Mutants of an antibody Fv against ribosomal protein uL22

The binder covered a patch made of two helices, the adjoining loops and a little strand on large ribosomal subunit protein uL22 from Syntrophus aciditrophicus. The surface mixed hydrophobic side chains with charged and polar ones. All structures and binding effects described here were computed, and none were measured.

Target sequence: MEAKATAKYIRISPQKARLVVDLIRGKKVDDAREILNYSRKRSGQIVGKVLKSAFANAVQNPNIDEKILFVKEIFVDQGPSMKRWRARAQGRAASIKKRMSHITVILDEK

Starting Fv: VH: EVQLVESGGGLVQPGGSLRLSCAASEITISNYLMRWVRQAPGKGLEWVSDISLRGHTYYADSVKGRFSISRDNSKNTMYLQMSDLRAEDTAVYYCAREPRRRGNGKGVWGQGTTVTVSS VL: DIQMTQSPASLSASVGDRVTISCQASQDVIWRLNWYQHKPGRAPKLLIFDADNLQTGVPSRFSGSGSGTHFTLTISSLQPEDIATYYCLQLFGYTSTFGGGTKVEIK

Predicted complex (target, then binder):
């Protein structure tokens, strides 16, 4: 049985999150953890927390062998965008778009 | 009440072999992670080997290539085949069943069996 | 390999004292850490599994806490029968590693 965790409304762009997510797709959990620890990026810490949550959900099932868990699926969905306005010297406002992400990790036995 | 019993320990020459057994009674070992742990005289506990729920085996570097863990679910018994024994393998060997988070599956230890490697 | 540093190596305390023992992992082990009590001549005994889960039948004066790389075992009110050596074991990943042990004595 698969185990899943999703983090929603994360203040990181989907493009930035996908760079990290793609590094661990298909990896065993122990290997994914090492990759994320070496990233030293905020996005790696965020994805690492989602991975920990999925792992915690998986091991609640007593029939799962935690030693062979791997990242079966991992993906980033675009969340809501926030528009911010900044004044310009010419009296005109310019918009700034702040993107959010939803990150999903699905684990299974390999 | 004794639920795991190790046997097969004894005195052996360097380079020799022994097979340890861990027989379970009134508890099962199927679908549990099972573990061998040893304690050399005057030392702390040292992890030796695991066999996982799906039968994957894992070994400490100090014993890899020389020891082999296995499980026979029909006999409710776990084994540790030891080969190329060395003086530093002298220890009390314990078997243990890892607990489960759900249900009544407690962590359990045997009383140990002594292996002495000496010429 | 993940190394476990356990401290202190030994301690003495009076009956009724609060005792705290710590383990530090060289890498993130999430919460995959067990605590054991071992008295010479006897089988080791599981006290706490997965950082903070008290095994059934273990007195409630024992508790565990921590995650990641730093973990503690606490005995809220030390009793004479708690004289033993205590070990942590990390069990995340392919190999497992015991801490060096903490010998607890009564003054």

Heavy- and light-chain residues carry the prefixes H: and L: and are numbered sequentially along each chain; residues without a prefix belong to the target. At the start, the light chain lay mostly over the helices, around Arg33 and Phe55, and the heavy chain mostly over the loop from Pro62 to Ile68. Each mutant was made from, and compared with, the best design up to that point, called the parent.

The L:G93M mutant, altered in CDR-L3, was predicted to bind less tightly than the parent. Methionine kept the glycine's backbone hydrogen bond to Lys67 and added packing against Val29, Asp30 and Phe55. However, L:Trp31 lost Phe55 and L:Phe92 lost Val29, so the new side chain may have displaced its neighbours more than it supplemented them. The mutation was dropped.

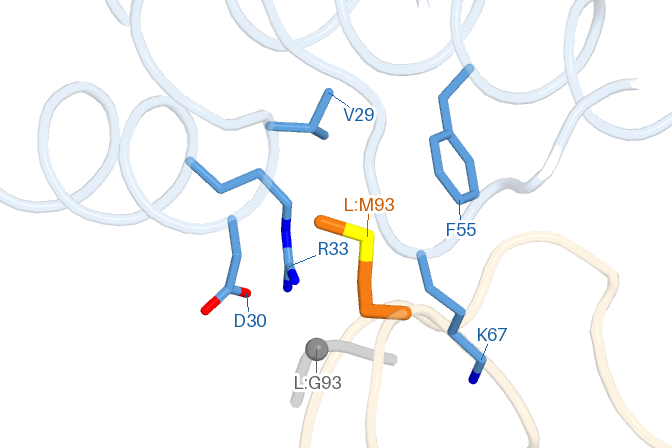
L:G93M near Val29, Asp30, Phe55 and Lys67, with the old side chain in gray, the new one in orange and target residues in blue. Only one of the repeated predictions is pictured each time, with dashes for its possible hydrogen bonds; only those that persist from model to model count as bonds in the text.

In silico, the affinity of H:Y58F, in CDR-H2, improved over the parent. Both rings packed against Lys67, and the only other difference was that H:Leu53 no longer touched Asn63, so the contacts did not explain the gain. The tyrosine hydroxyl had made no hydrogen bond to the target, and removing it may have spared the cost of stripping water from an unpaired polar group. This mutant became the parent.

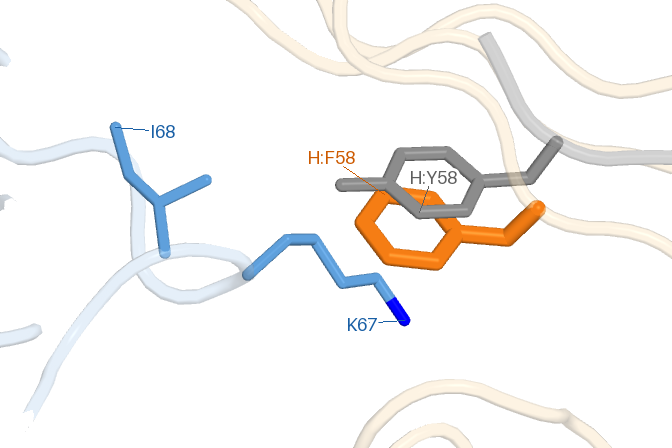
H:Y58F beside Lys67 and Ile68.

For H:F58Y+H:N104D, the computed effect on binding was strongly unfavorable. The restored tyrosine still lay against Lys67, and position 104 in CDR-H3 had no steady target contact as either residue. Elsewhere, H:Leu53 and H:Arg54 lost their backbone hydrogen bonds to Asp65, H:Ser52 left Lys67, and H:Arg35 came close to that like-charged lysine. New contacts from H:Arg101 to Pro62 and L:Tyr94 to Lys67 apparently did not compensate. Undoing H:Y58F presumably accounted for part of the loss, but the aspartate was never tested alone. Neither mutation was kept.

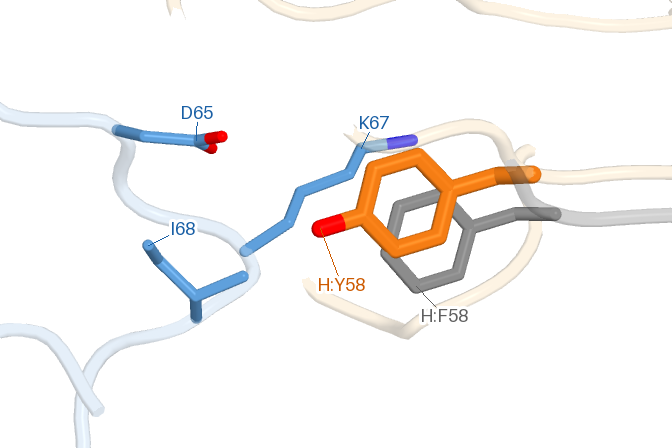
H:F58Y with Asp65, Lys67 and Ile68.

Versus the parent, H:L53R+H:F58Y was probably a much weaker binder. In CDR-H2, H:Leu53 had packed on Asp65 and hydrogen-bonded to it through the backbone. Arginine instead engaged Asn63 and formed a salt bridge with Glu109, while its neighbour H:Arg54 also lost its packing and backbone bond to Asp65. Tyrosine stayed against Lys67, but H:Ser52 did not. The salt bridge seemed a poor trade for the hold on Asp65, though the return of tyrosine clouded the arginine's share. The parent was retained.

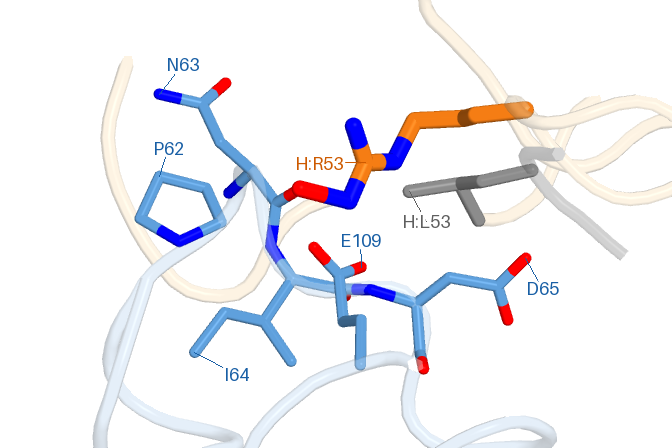
H:L53R among Pro62, Asn63, Asp65 and Glu109.

Introduced into CDR-L1, L:I30W improved the predicted affinity. Isoleucine had touched Lys52 and Phe55, whereas tryptophan also reached Val29, Arg33 and Leu51, spanning both helices. A broad ring suits such a site, where hydrophobic residues are flanked by the long stems of arginine and lysine. That coverage probably outweighed the loss of contacts between L:Trp31 and Val59, L:Arg32 and Phe55, and L:Phe92 and Val29. L:Trp31 also gained Lys52, and H:Leu53 regained Asn63. The mutation was carried forward with H:Y58F.

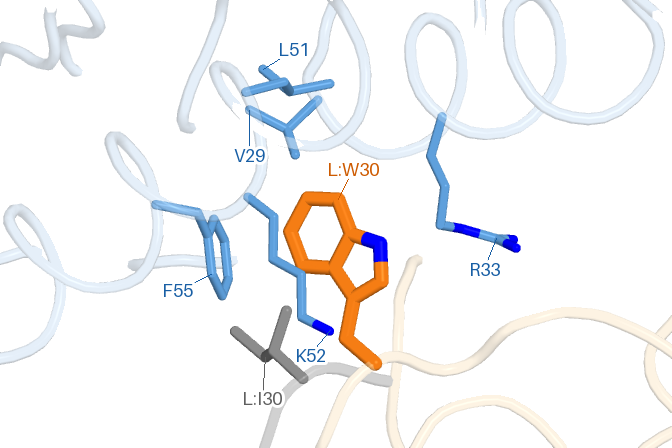
L:I30W with Val29, Arg33, Leu51, Lys52 and Phe55.

Made on this parent, L:G93M was expected to bind about as tightly as the glycine version. Methionine again kept the backbone bond to Lys67, and it packed on Val29, Asp30, Phe55 and Lys67. No neighbour lost a contact this time, which may explain why the earlier penalty disappeared. The extra packing still brought no benefit, and glycine stayed.

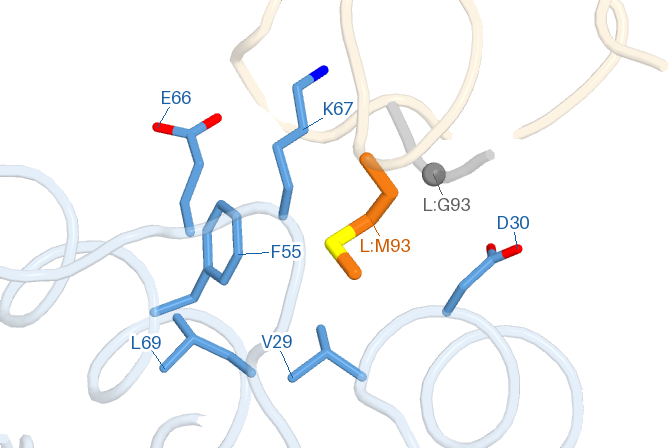
L:G93M surrounded by Val29, Asp30, Phe55, Glu66 and Lys67.

The modelled affinity of H:R102K, in CDR-H3, was on par with the parent. Arginine had packed against Gln60 and hydrogen-bonded to its backbone. Lysine kept the bond without the packing, which suggested that the packing mattered little. The mutation was not adopted.

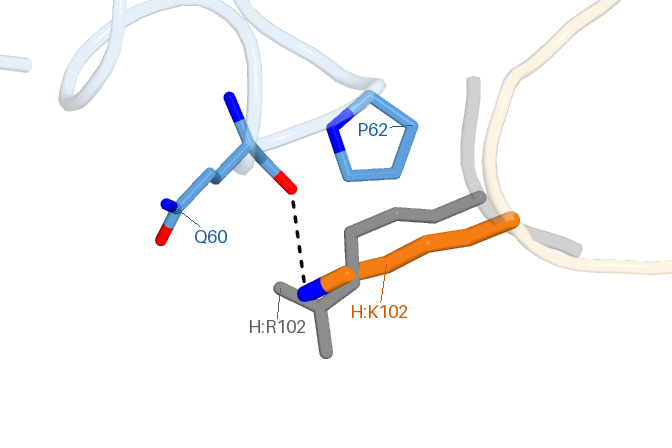
H:R102K next to Gln60 and Pro62.

L:W30F had no clear effect on predicted binding. Phenylalanine lost Val29 but kept Arg33, Leu51, Lys52 and Phe55. Around it, L:Gln27 picked up Asn37 and the framework residue L:Ser67 hydrogen-bonded to Lys52, while H:Arg54 shifted its packing from Ile68 to Glu109. Both aromatic residues reached Arg33 and Leu51, which isoleucine had not, so that reach was plausibly what counted. Tryptophan remained.

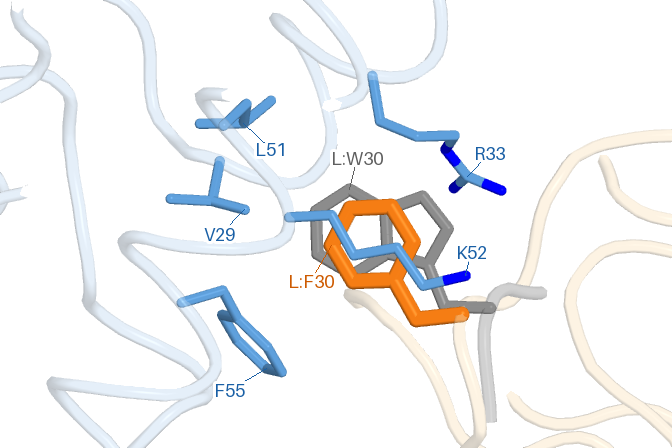
L:W30F with Val29, Arg33, Leu51, Lys52 and Phe55.

Compared with the parent, H:R102Y was probably an equally good binder. Tyrosine gave up the hydrogen bond to the Gln60 backbone and packed against Val59 and Gln60 instead. With arginine, lysine and tyrosine faring alike, neither the positive charge nor the bond appeared essential here. The parent was unchanged.

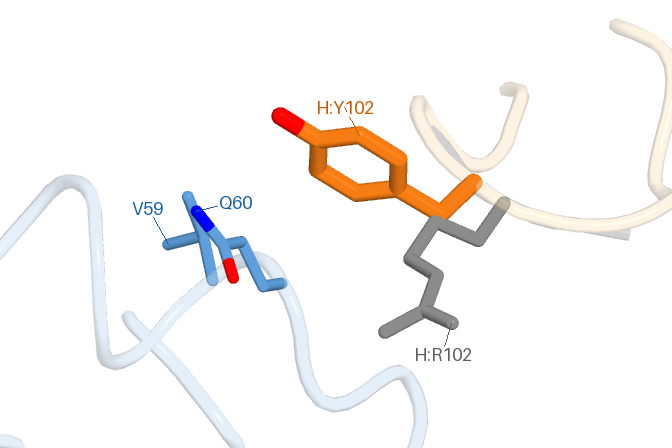
H:R102Y beside Val59 and Gln60.

Placed together in CDR-L1, L:W31F+L:R32K raised the computed affinity. The smaller ring at position 31 kept Phe55 and Ala56 and exchanged Lys52 for Val59, an entirely nonpolar set of partners. Lysine preserved the arginine's salt bridge with Glu66 and also packed on Phe55. L:Phe92 gained Phe55 too, and L:Ser67 hydrogen-bonded to Lys52, although H:Leu53 lost Asn63. The slimmer pair may have let the light chain settle around Phe55, but neither mutation was tested separately. Both entered the parent.

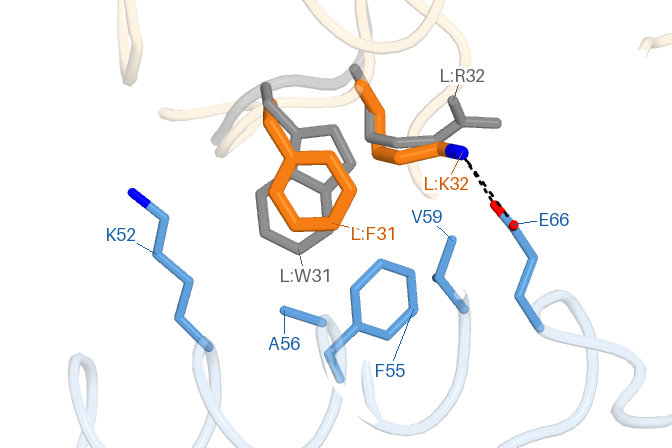
L:W31F+L:R32K with Lys52, Phe55, Ala56, Val59 and Glu66.

The H:L53H+L:G93M mutant was predicted to bind about as tightly as the parent. Histidine still packed on Asp65, but the backbone bonds to it from positions 53 and 54 were lost, as were the contacts of H:Ser52 and L:Leu91 with Lys67. In return, H:Asp50 formed a salt bridge with Lys67 and L:Tyr94 touched Asp30. Methionine kept its backbone bond to Lys67 and packed on Val29, Asp30, Phe55 and Lys67. Gains and losses may have cancelled, and the pair was set aside.

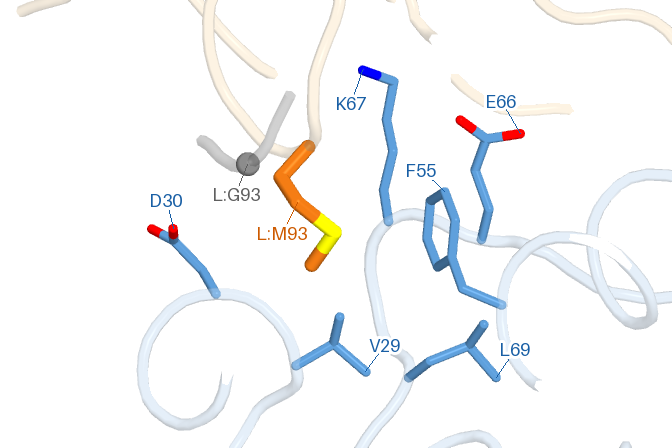
L:G93M near Val29, Asp30, Phe55, Glu66 and Lys67.

In silico, H:R101F+L:D28N matched the parent's affinity. In CDR-H3, phenylalanine kept the arginine's contact with Gln60 but not with Val59, and H:Arg102 lost its bond to the Gln60 backbone. In CDR-L1, asparagine hydrogen-bonded to Arg33 through its backbone just as aspartate had, an interaction that needs no side-chain charge. Neither charge seemed critical, though opposing effects could not be excluded. Neither mutation was kept.

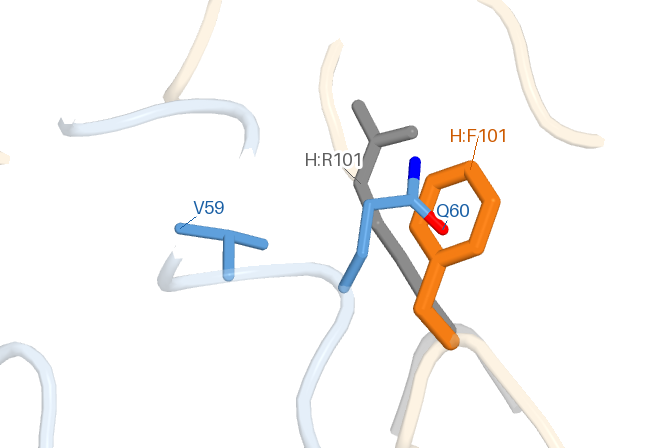
H:R101F beside Val59 and Gln60.

The computed effect of H:L53H alone was unfavorable. As in the double mutant, histidine packed on Asp65, the backbone bonds from positions 53 and 54 were lost, and H:Ser52 and L:Leu91 let go of Lys67. The salt bridge from H:Asp50 to Lys67 reappeared but was apparently insufficient. Histidine and arginine at position 53 had thus both been accompanied by a looser hold on Asp65, a likely source of the cost, which L:G93M may have offset in the histidine double mutant. Leucine stayed.

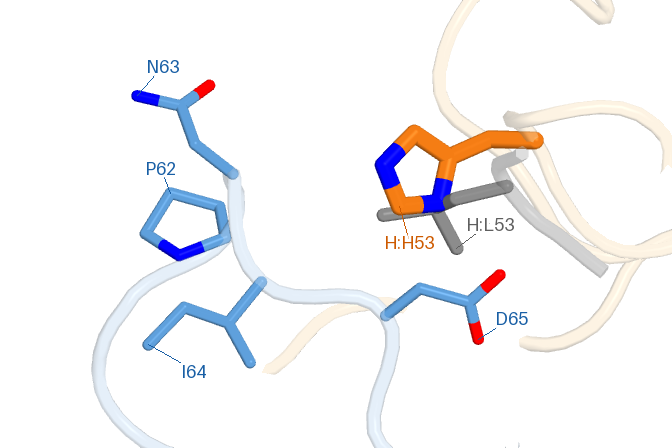
H:L53H with Pro62, Asn63, Ile64 and Asp65.

Against the parent, H:R101K was probably neither a stronger nor a weaker binder. Like phenylalanine, lysine touched Gln60 but not Val59, and H:Arg102 again lost its bond to Gln60. These CDR-H3 contacts therefore appeared to contribute little. Arginine was retained.

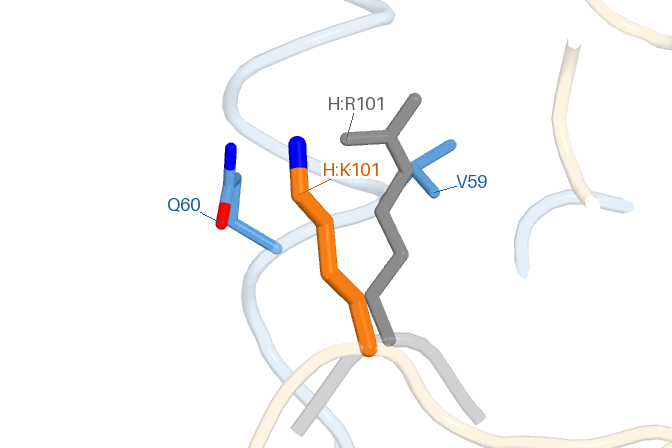
H:R101K next to Val59 and Gln60.

Introduced into CDR-L3, L:L91A conserved the predicted affinity. Leucine had met the target only through a backbone hydrogen bond to Lys67, which alanine made equally well. H:Arg35 moved close to the like-charged Lys67, with no evident net cost. The mutation was not adopted.

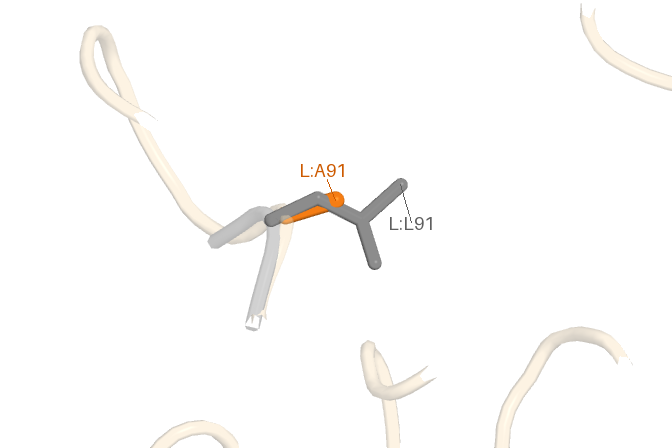
L:L91A, with no target residue close enough to be drawn.

The best design overall carried H:Y58F+L:I30W+L:W31F+L:R32K. It was predicted to bind far better than the starting Fv, and its interface was modelled with confidence.

Final Fv: VH: EVQLVESGGGLVQPGGSLRLSCAASEITISNYLMRWVRQAPGKGLEWVSDISLRGHTFYADSVKGRFSISRDNSKNTMYLQMSDLRAEDTAVYYCAREPRRRGNGKGVWGQGTTVTVSS VL: DIQMTQSPASLSASVGDRVTISCQASQDVWFKLNWYQHKPGRAPKLLIFDADNLQTGVPSRFSGSGSGTHFTLTISSLQPEDIATYYCLQLFGYTSTFGGGTKVEIK

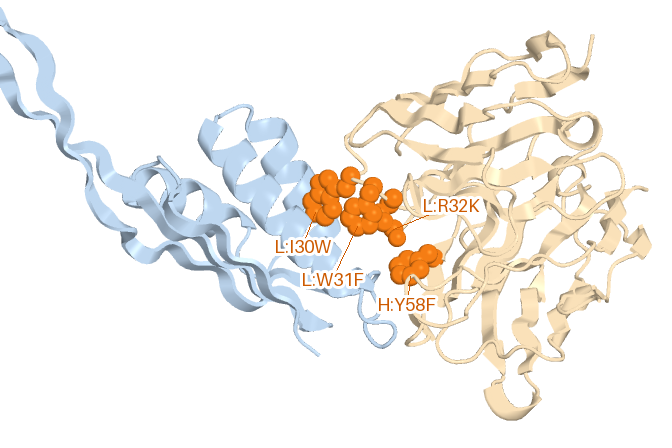
The whole final complex, with the target in pale blue, the binder in pale orange and the side chains that differ from the start as orange spheres.

On the helices, the predictions favored aromatic coverage around Phe55. Tryptophan or phenylalanine at L:30 reached across to Arg33 and Leu51, with L:Phe92 packing nearby. L:Phe31 and L:Lys32 were favored as a pair, the ring lying on Phe55, Ala56 and Val59 and the positive charge meeting Glu66. On the loop, they favored phenylalanine over tyrosine at H:58 against Lys67, and leucine at H:53, which went with intact backbone bonds to Asp65 and lay beside the salt bridge from H:Arg54 to Glu109.

H:101 and H:102 tolerated both basic and aromatic residues, and L:28 and L:91, which bonded through their backbones in the final design, accepted the substitutions tried. The predictions argued against histidine, and less clearly arginine, at H:53, and gave no reason to replace L:Gly93 with methionine. New salt bridges or extra packing brought no predicted gain when they came at the expense of the hold on Asp65.